Side chains at the interface of a minibinder for Ivy

The binder covers a surface made mostly of loops on the inhibitor of vertebrate lysozyme (Ivy) from Sphingopyxis. This surface includes a pair of phenylalanines beside an aspartate, a loop with two prolines, a tryptophan on a strand, and a glutamine near the acidic end of the chain. The binder has 84 residues and meets the target with its first and fourth helices.

Target sequence: MTHRRLFTLAALTTLTLAACGDGRRRADASETPAAKSKAAAPSSAPQADTGLQAYVDHFPFDVVNGVAWNDHPAVKAGLAKTVTNAEIRRTIETLAGPSAPIERHEGKLMSWACEAHNCGPHQWSVLIDPSNGATDVCYYNESVNGSRAHWFFAAGTEQWRDGNCQFGED

Starting binder: MEEALNYLEYVAYKLETQGIKYPEDADMIKSFLENYDKYVSIIKSGNADLIAEIAEALRGSAKSEHLQKMLGRLVAYLEKLVKQ

Predicted structure:
């Protein structure tokens, strides 16, 4: 039956693990997500350098520490720096629609979203390094670029790559 | 409600485009996609009893670990709506 208690118990999440050094866990301050920064562990801030680790497993529309993903200063700053096309940036920042939970992808945090009722032809991904805010963006609009995704990279370069912005199973 | 509908559409898209990766769940995937419009209509109606029926039908319906996790999140959203 009722698994509520089970889930809280499972939270033995090993705080312990005080083991500390684990970059994955640590970088995320996972033991109490809203709780720990990495560079200054004694800090009262429960966040990594950008604070974005707190969003892992939340949807972009979830409010975490008072702010939804697309409203977070680090996300807005990354998009502003990386996506030079203002219309594409505005679409990513403002279009409410279907989205995946924020997940880790090769050391970055990834959001994926699409236009409601048009997910195949119009979708995008944002990948942000949580330690410094470096942001890469994949934007896919079949009516504009055909079967190629338009990539904007933190370094300022752009590429068109075959396929869309959907990532496979982790 | 809007959150649940958005996640429902994400799940439908994921199952349409990547469901073949989960052959053990083929029957559930087919059923989900066939009922998608009905799920949308019921969720928009706000009818707690019907929403609870959807949640119960989906609970435990997936065999693969990945789809169990994905449907579990959907069920949690539906149960939140029922509680309201």
């Amino acid at each position: 039956m009722t698994h509520r208690r089970l889930f809280t118990l499972a939270a033995l999440t090993t705080l312990t693990l005080a083991a500390c050094g684990d970059g994955r866990r640590r970088a995320d301050a996972s033991e109490t997500p809203a709780a720990k920064s990495k560079a200054a562990a004694p800090s009262s801030a429960p966040q990594a350098d950008t604070g974005l680790q707190a969003y892992v497993d939340h949807f972009p529309f979830d409010v975490v520490n008072g702010v939804a993903w697309n409203d977070h200063p680090a996300v807005k700053a990354g998009l502003a720096k990386t996506v030079t096309n203002a219309e594409i940036r505005r679409t990513i920042e403002t279009l409410a629609g279907p989205s995946a939970p924020i997940e880790r992808h090769e050391g970055k945090l990834m959001s994926w979203a699409c236009e409601a009722h048009n997910c195949g032809p119009h979708q995008w991904s944002v990948l942000i390094d949580p330690s410094n805010g470096a942001t890469d963006v994949c934007y896919y609009n079949e009516s504009v670029n055909g079967s190629r995704a338009h990539w904007f990279f933190a370094a300022g370069t752009e590429q068109w790559r075959d396929g869309n912005c959907q990532f496979g199973e982790d | 409600m809007e959150e649940a509908l958005n996640y429902l559409e994400y799940v439908a898209y994921k199952l349409e485009t990547q469901g073949i990766k989960y052959p053990e769940d083929a029957d559930m995937i087919k059923s989900f996609l066939e009922n998608y419009d009905k799920y949308v209509s019921i969720i928009k109606s706000g009818n707690a009893d019907l929403i609870a029926e959807i949640a119960e039908a989906l609970r435990g319906s997936a065999k693969s670990e990945h789809l169990q996790k994905m449907l579990g999140r959907l069920v949690a959203y539906l149960e939140k709506l029922v509680k309201q």

All structures here are computed, and every verdict on binding is a prediction from a modelled interface, not a measurement. Each step makes one or two replacements in the best binder so far, called the parent.

Should T17E with Q18Y be a priority when choosing binders to make? No, predicted binding falls, and the parent stays. On helix 1, position 17 keeps its hydrogen bond to target Q166, while position 18 trades packing against Q166 for hydrogen bonds to target D170 and the backbone of E169. A new negative charge near this acidic stretch may outweigh those bonds, but the effects of the two replacements cannot be separated.

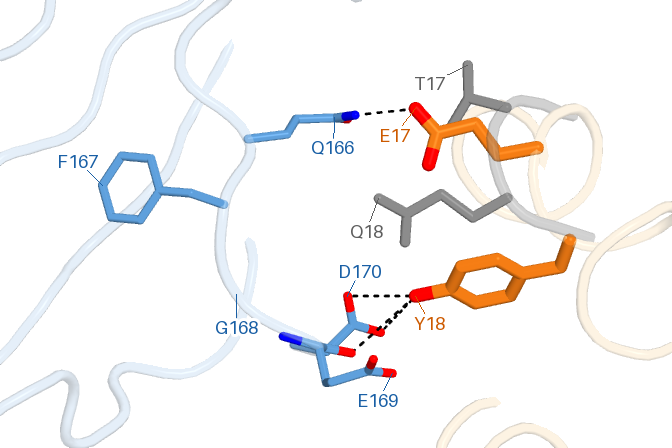
T17E and Q18Y beside target Q166 to D170, with old side chains in gray, new ones in orange and target residues in blue. Each close-up shows one of several predicted models, with close polar atoms joined by dashes; the text counts only contacts that most of the models share.

Is Y7F with E9Y a neutral change? No, it is predicted to be highly detrimental, and the pair is dropped. In the parent's first helix, Y7 rests against target F59, while E9 lies against target P98, A116 and C119 and hydrogen bonds to the backbone of H117. The variant cannot be placed reliably on the target, so its contacts are unknown. A bulky tyrosine may fit poorly where glutamate sits, though the loss of the hydroxyl at position 7 could also matter.

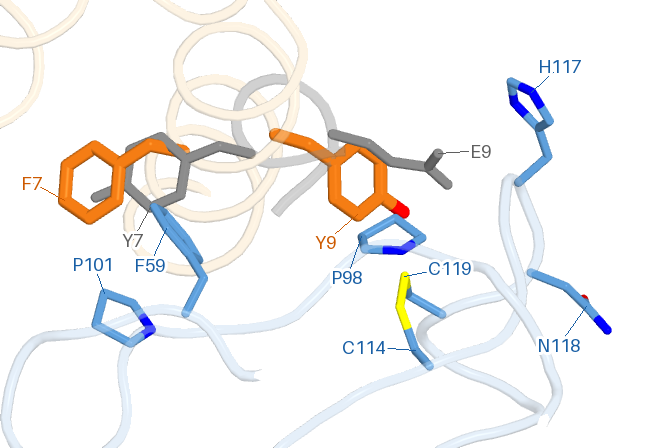
Y7F and E9Y with target residues including F59, P98, H117 and C119.

Does R73F retain, exceed or fall short of the parent's binding? It is predicted to exceed it by a wide margin, and this variant becomes the parent. On helix 4, arginine forms a salt bridge with target D57, hydrogen bonds to its backbone and touches target P101. Phenylalanine gives up the polar bonds and sits against target D57, F59 and P101. Covering an aromatic ring and a proline with a flat, nonpolar side chain is probably worth more here than a charge pair that competes with water.

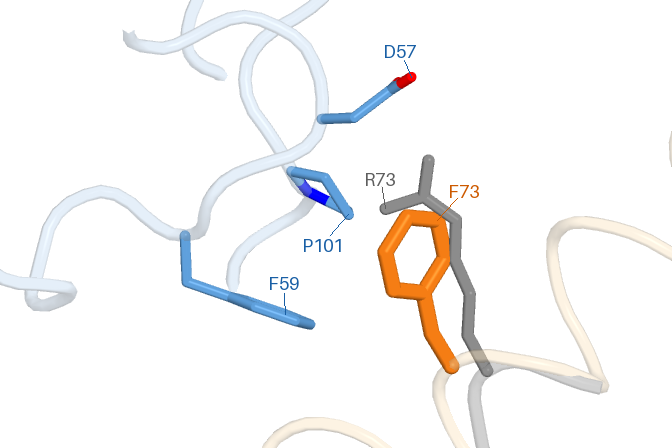
R73F beside target D57, F59 and P101.

What would you expect from Q18M? Expect roughly unchanged binding, so glutamine stays. Methionine preserves the packing against target Q166 but loses the hydrogen bond to the backbone of target F167, and binder Y22 loses its bond to target E169. These bonds seem to add little, perhaps because water serves equally well as a partner.

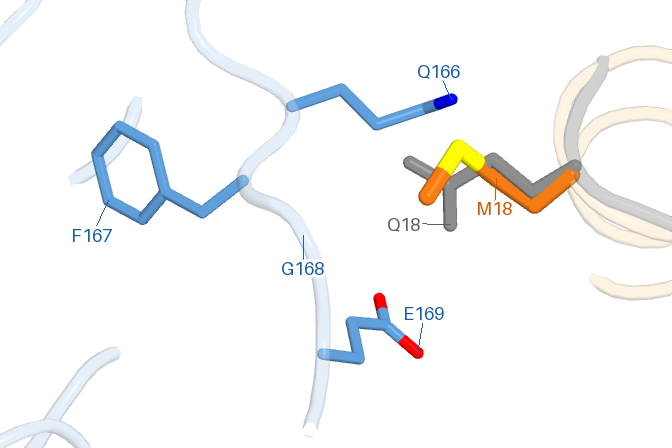
Q18M near target Q166 to E169, with the old binder laid onto the new pose.

Is K14D bad news for binding? Yes, modelled binding suffers, and lysine is kept. Either residue at this helix 1 position only grazes target Q166, but in the variant, binder Y22 and H66 both lose contact with target E169. Turning a positive charge negative plausibly repels the target's acidic end.

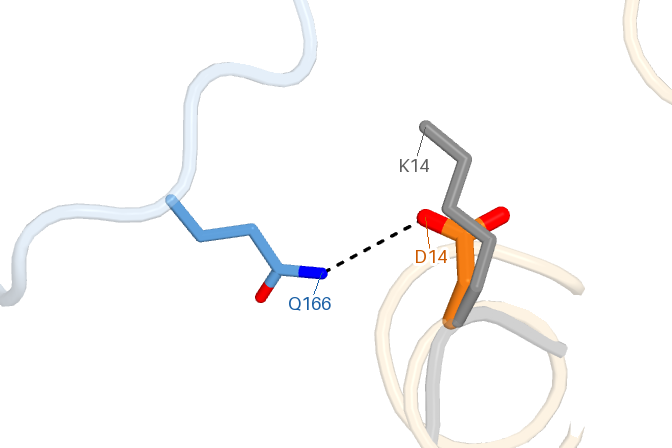
K14D beside target Q166.

Does E9L bring stronger binding than the parent's? No, predicted binding weakens sharply, and the replacement is set aside. Glutamate hydrogen bonds to both the backbone and the side chain of target H117. Leucine still touches target P98, A116 and H117, but makes neither bond and no longer reaches C119. Binder Y10 also loses contact with target S99. This site appears to need a hydrogen bond acceptor as well as something to fill the space.

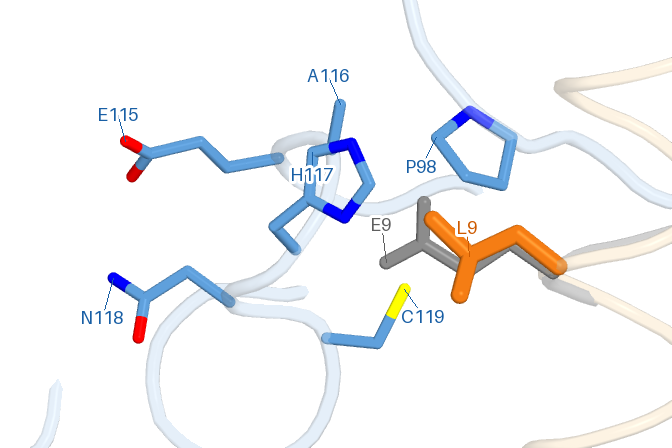
E9L with target P98 and E115 to C119.

Does Y10K deserve priority among binders to make? No, computed binding drops steeply, so tyrosine remains. Its ring extends from helix 1 to target S99, A100 and W112, whereas the lysine variant has no dependable pose from which to read contacts. A flexible, charged chain is probably a poor substitute for a broad ring on this largely nonpolar patch.

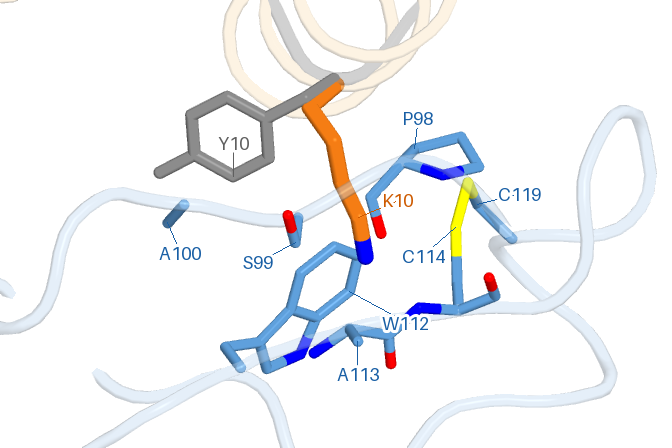
Y10K laid onto the earlier design's pose, with target residues including S99, A100 and W112.

Is F73I neutral as far as binding goes? No, the prediction is a large loss, and phenylalanine stays. Isoleucine touches target F59 but misses D57 and P101. Binder Y77 also loses target F61 and binder Y22 loses its bond to target E169, although binder Y13 gains a hydrogen bond to target N164. Being nonpolar is apparently not enough at position 73, where the ring's reach and shape seem to count.

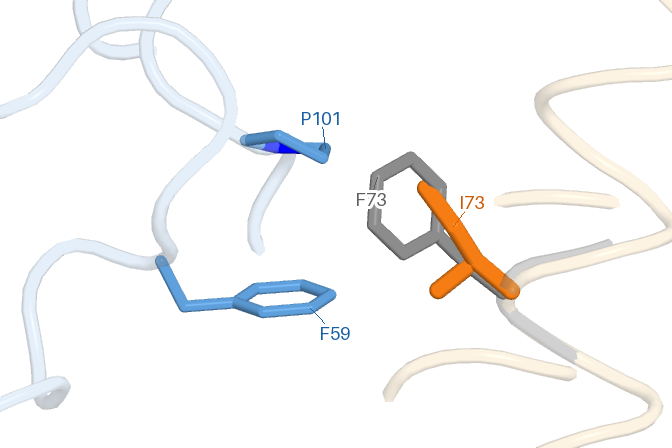
F73I near target F59 and P101, with the old binder laid onto the new pose.

Does I20S with H66R match, surpass or trail the parent? It surpasses the parent in predicted binding, and both replacements are carried forward. Loop position 20 goes from having no lasting contact to brushing target D170, and position 66 on helix 4 moves from target E169 to D170. The binder shifts, and its K14 gains a hydrogen bond to target Q166, while its Q18 stops packing there and its Y22 loses the bond to target E169. Arginine's positive charge may suit this acidic stretch, but neither replacement is tested alone.

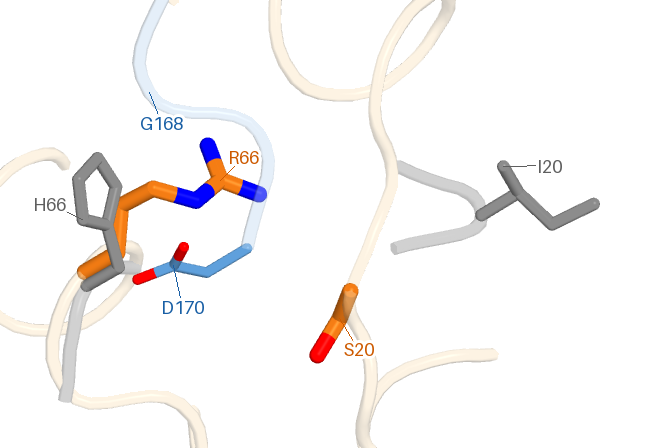
I20S and H66R near target G168 and D170, with the old binder laid onto the new pose.

What should happen if Q18T is applied to this parent? Expect about the same binding, so the parent stands. Threonine rests against target E169 in place of glutamine's bond to the backbone of target F167. As the pose shifts, binder R66 loses target D170 and binder Y77 loses target F61. Taken with the methionine result, this suggests that position 18 has some latitude.

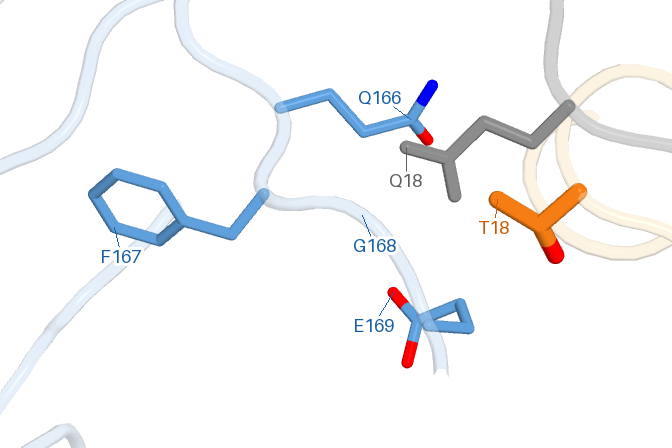
Q18T beside target Q166 to E169.

Does K21R spell trouble for binding? No, it is predicted to be neutral, and it is not adopted. Lysine and arginine at this loop position both lie against target D170, despite a shift in pose. Keeping the same charge and the same partner probably explains the tie.

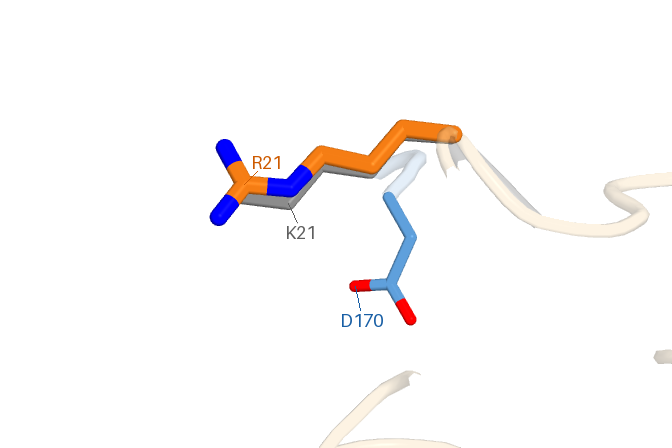
K21R beside target D170, with the old binder laid onto the new pose.

Does E53Q strengthen binding? No, computed binding roughly matches that of the parent, which is kept. The pose moves, but neither side chain at this helix 3 position makes lasting contact with the target, so removing the charge seems to matter little.

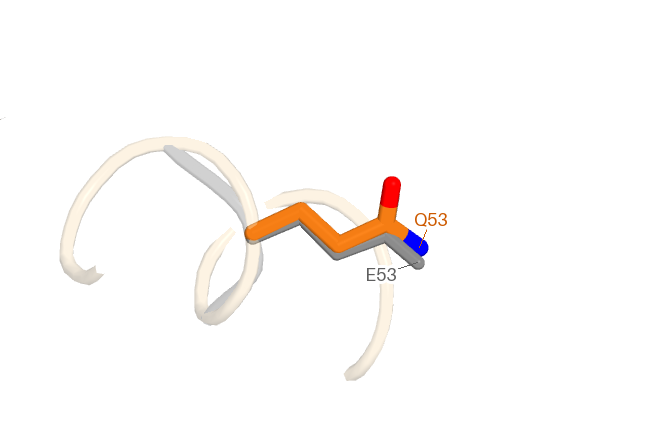
E53Q with the old binder laid onto the new pose and no target residue close enough to draw.

Should Y7H move up the list of binders to make? No, predicted binding declines, and tyrosine is retained. Tyrosine spans target F59 and P101, while the smaller, more polar histidine reaches only F59. In the shifted pose, binder Y13 and K14 lose their hydrogen bonds to target Q166. Binder Q18 gains packing there and binder R66 forms a salt bridge with target E103, but these apparently do not make up the loss.

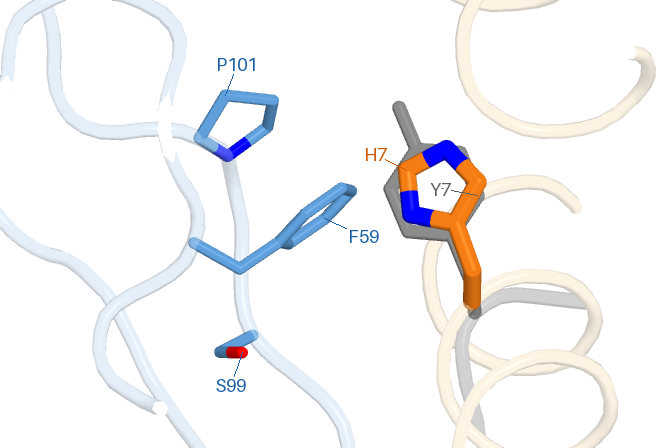
Y7H beside target F59, S99 and P101.

Is E56L a neutral replacement? Yes, modelled binding is about the same, and the parent is unchanged. The pose shifts, but neither glutamate nor leucine engages the target steadily from this spot on helix 3, so the added nonpolar surface presumably has little to cover.

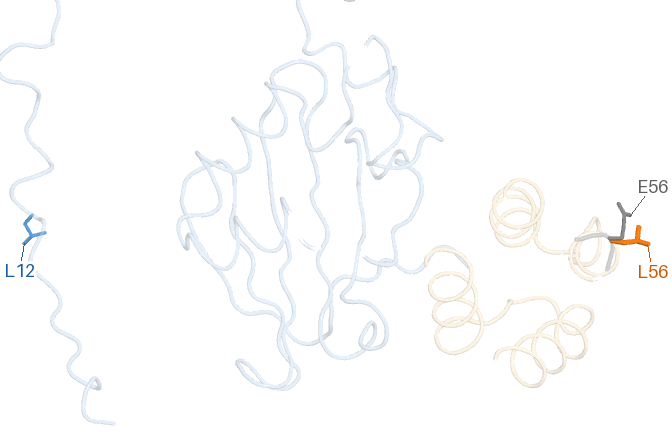
E56L with target L12.

Does E53F with K83L retain, exceed or fall short of the parent's binding? It is predicted to retain it, and the pair is not carried forward. Although the binder shifts again, position 53 on helix 3 and position 83 on helix 4 lack a regular partner on the target both before and after.

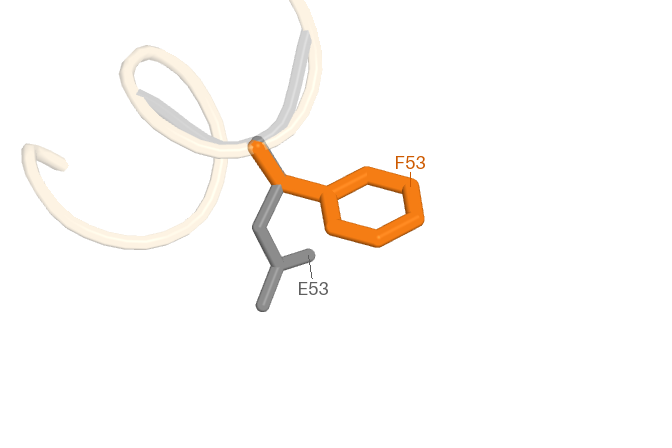
E53F with the old binder laid onto the new pose and no target residue near enough to show.

What would you expect if Y77L were tested against the target? Expect stronger binding, probably, and the replacement is kept. Tyrosine on helix 4 touches target F59 and F61, while leucine touches only F59. The pose shifts, and binder R66 gains contact with target E169. Leucine may let the helix settle more comfortably, but the contacts alone do not explain the gain.

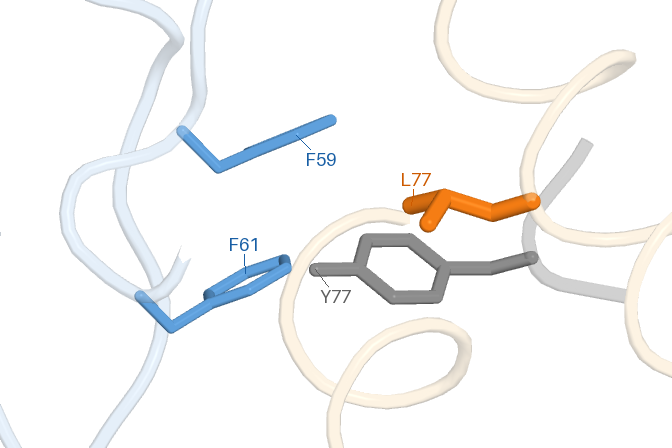
Y77L beside target F59 and F61.

The best design overall carries I20S, H66R, R73F and Y77L. Its interface is modelled with confidence, and it is predicted to bind far better than the starting binder.

Final binder: MEEALNYLEYVAYKLETQGSKYPEDADMIKSFLENYDKYVSIIKSGNADLIAEIAEALRGSAKSERLQKMLGFLVALLEKLVKQ

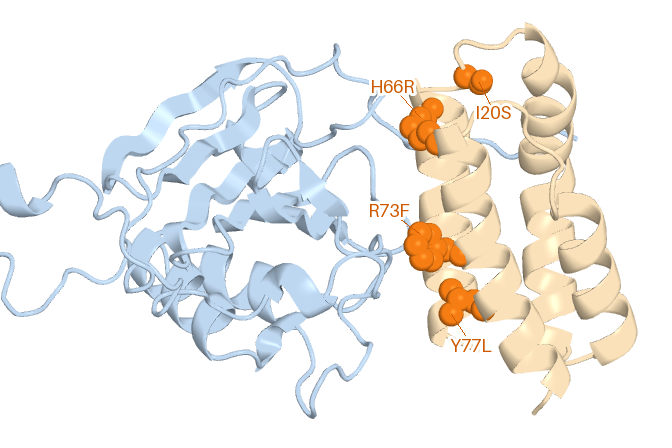
The final complex, with the target in pale blue, the binder in pale orange and side chains that differ from the start as orange spheres.

The predictions favor a first helix with tyrosine at position 7 across target F59 and P101, glutamate at 9 to hydrogen bond with target H117, and tyrosine at 10 against target A100 and W112. Binder Y13 also lies on target W112 and bonds to Q123, N164 and Q166, though no step replaces it. On helix 4, they favor phenylalanine at 73 against target D57, F59 and P101, and leucine over tyrosine at 77. Toward the target's acidic end, they favor neutral polar or positive binder residues, including K14 and the pair S20 and R66, with some freedom at 18.

The same predictions argue against giving up the rings at binder positions 10 and 73, shrinking the ring at 7, putting leucine at 9, or adding negative charge near target Q166 to D170. The replacements tried away from the interface, at binder positions 53, 56 and 83, bring no predicted benefit.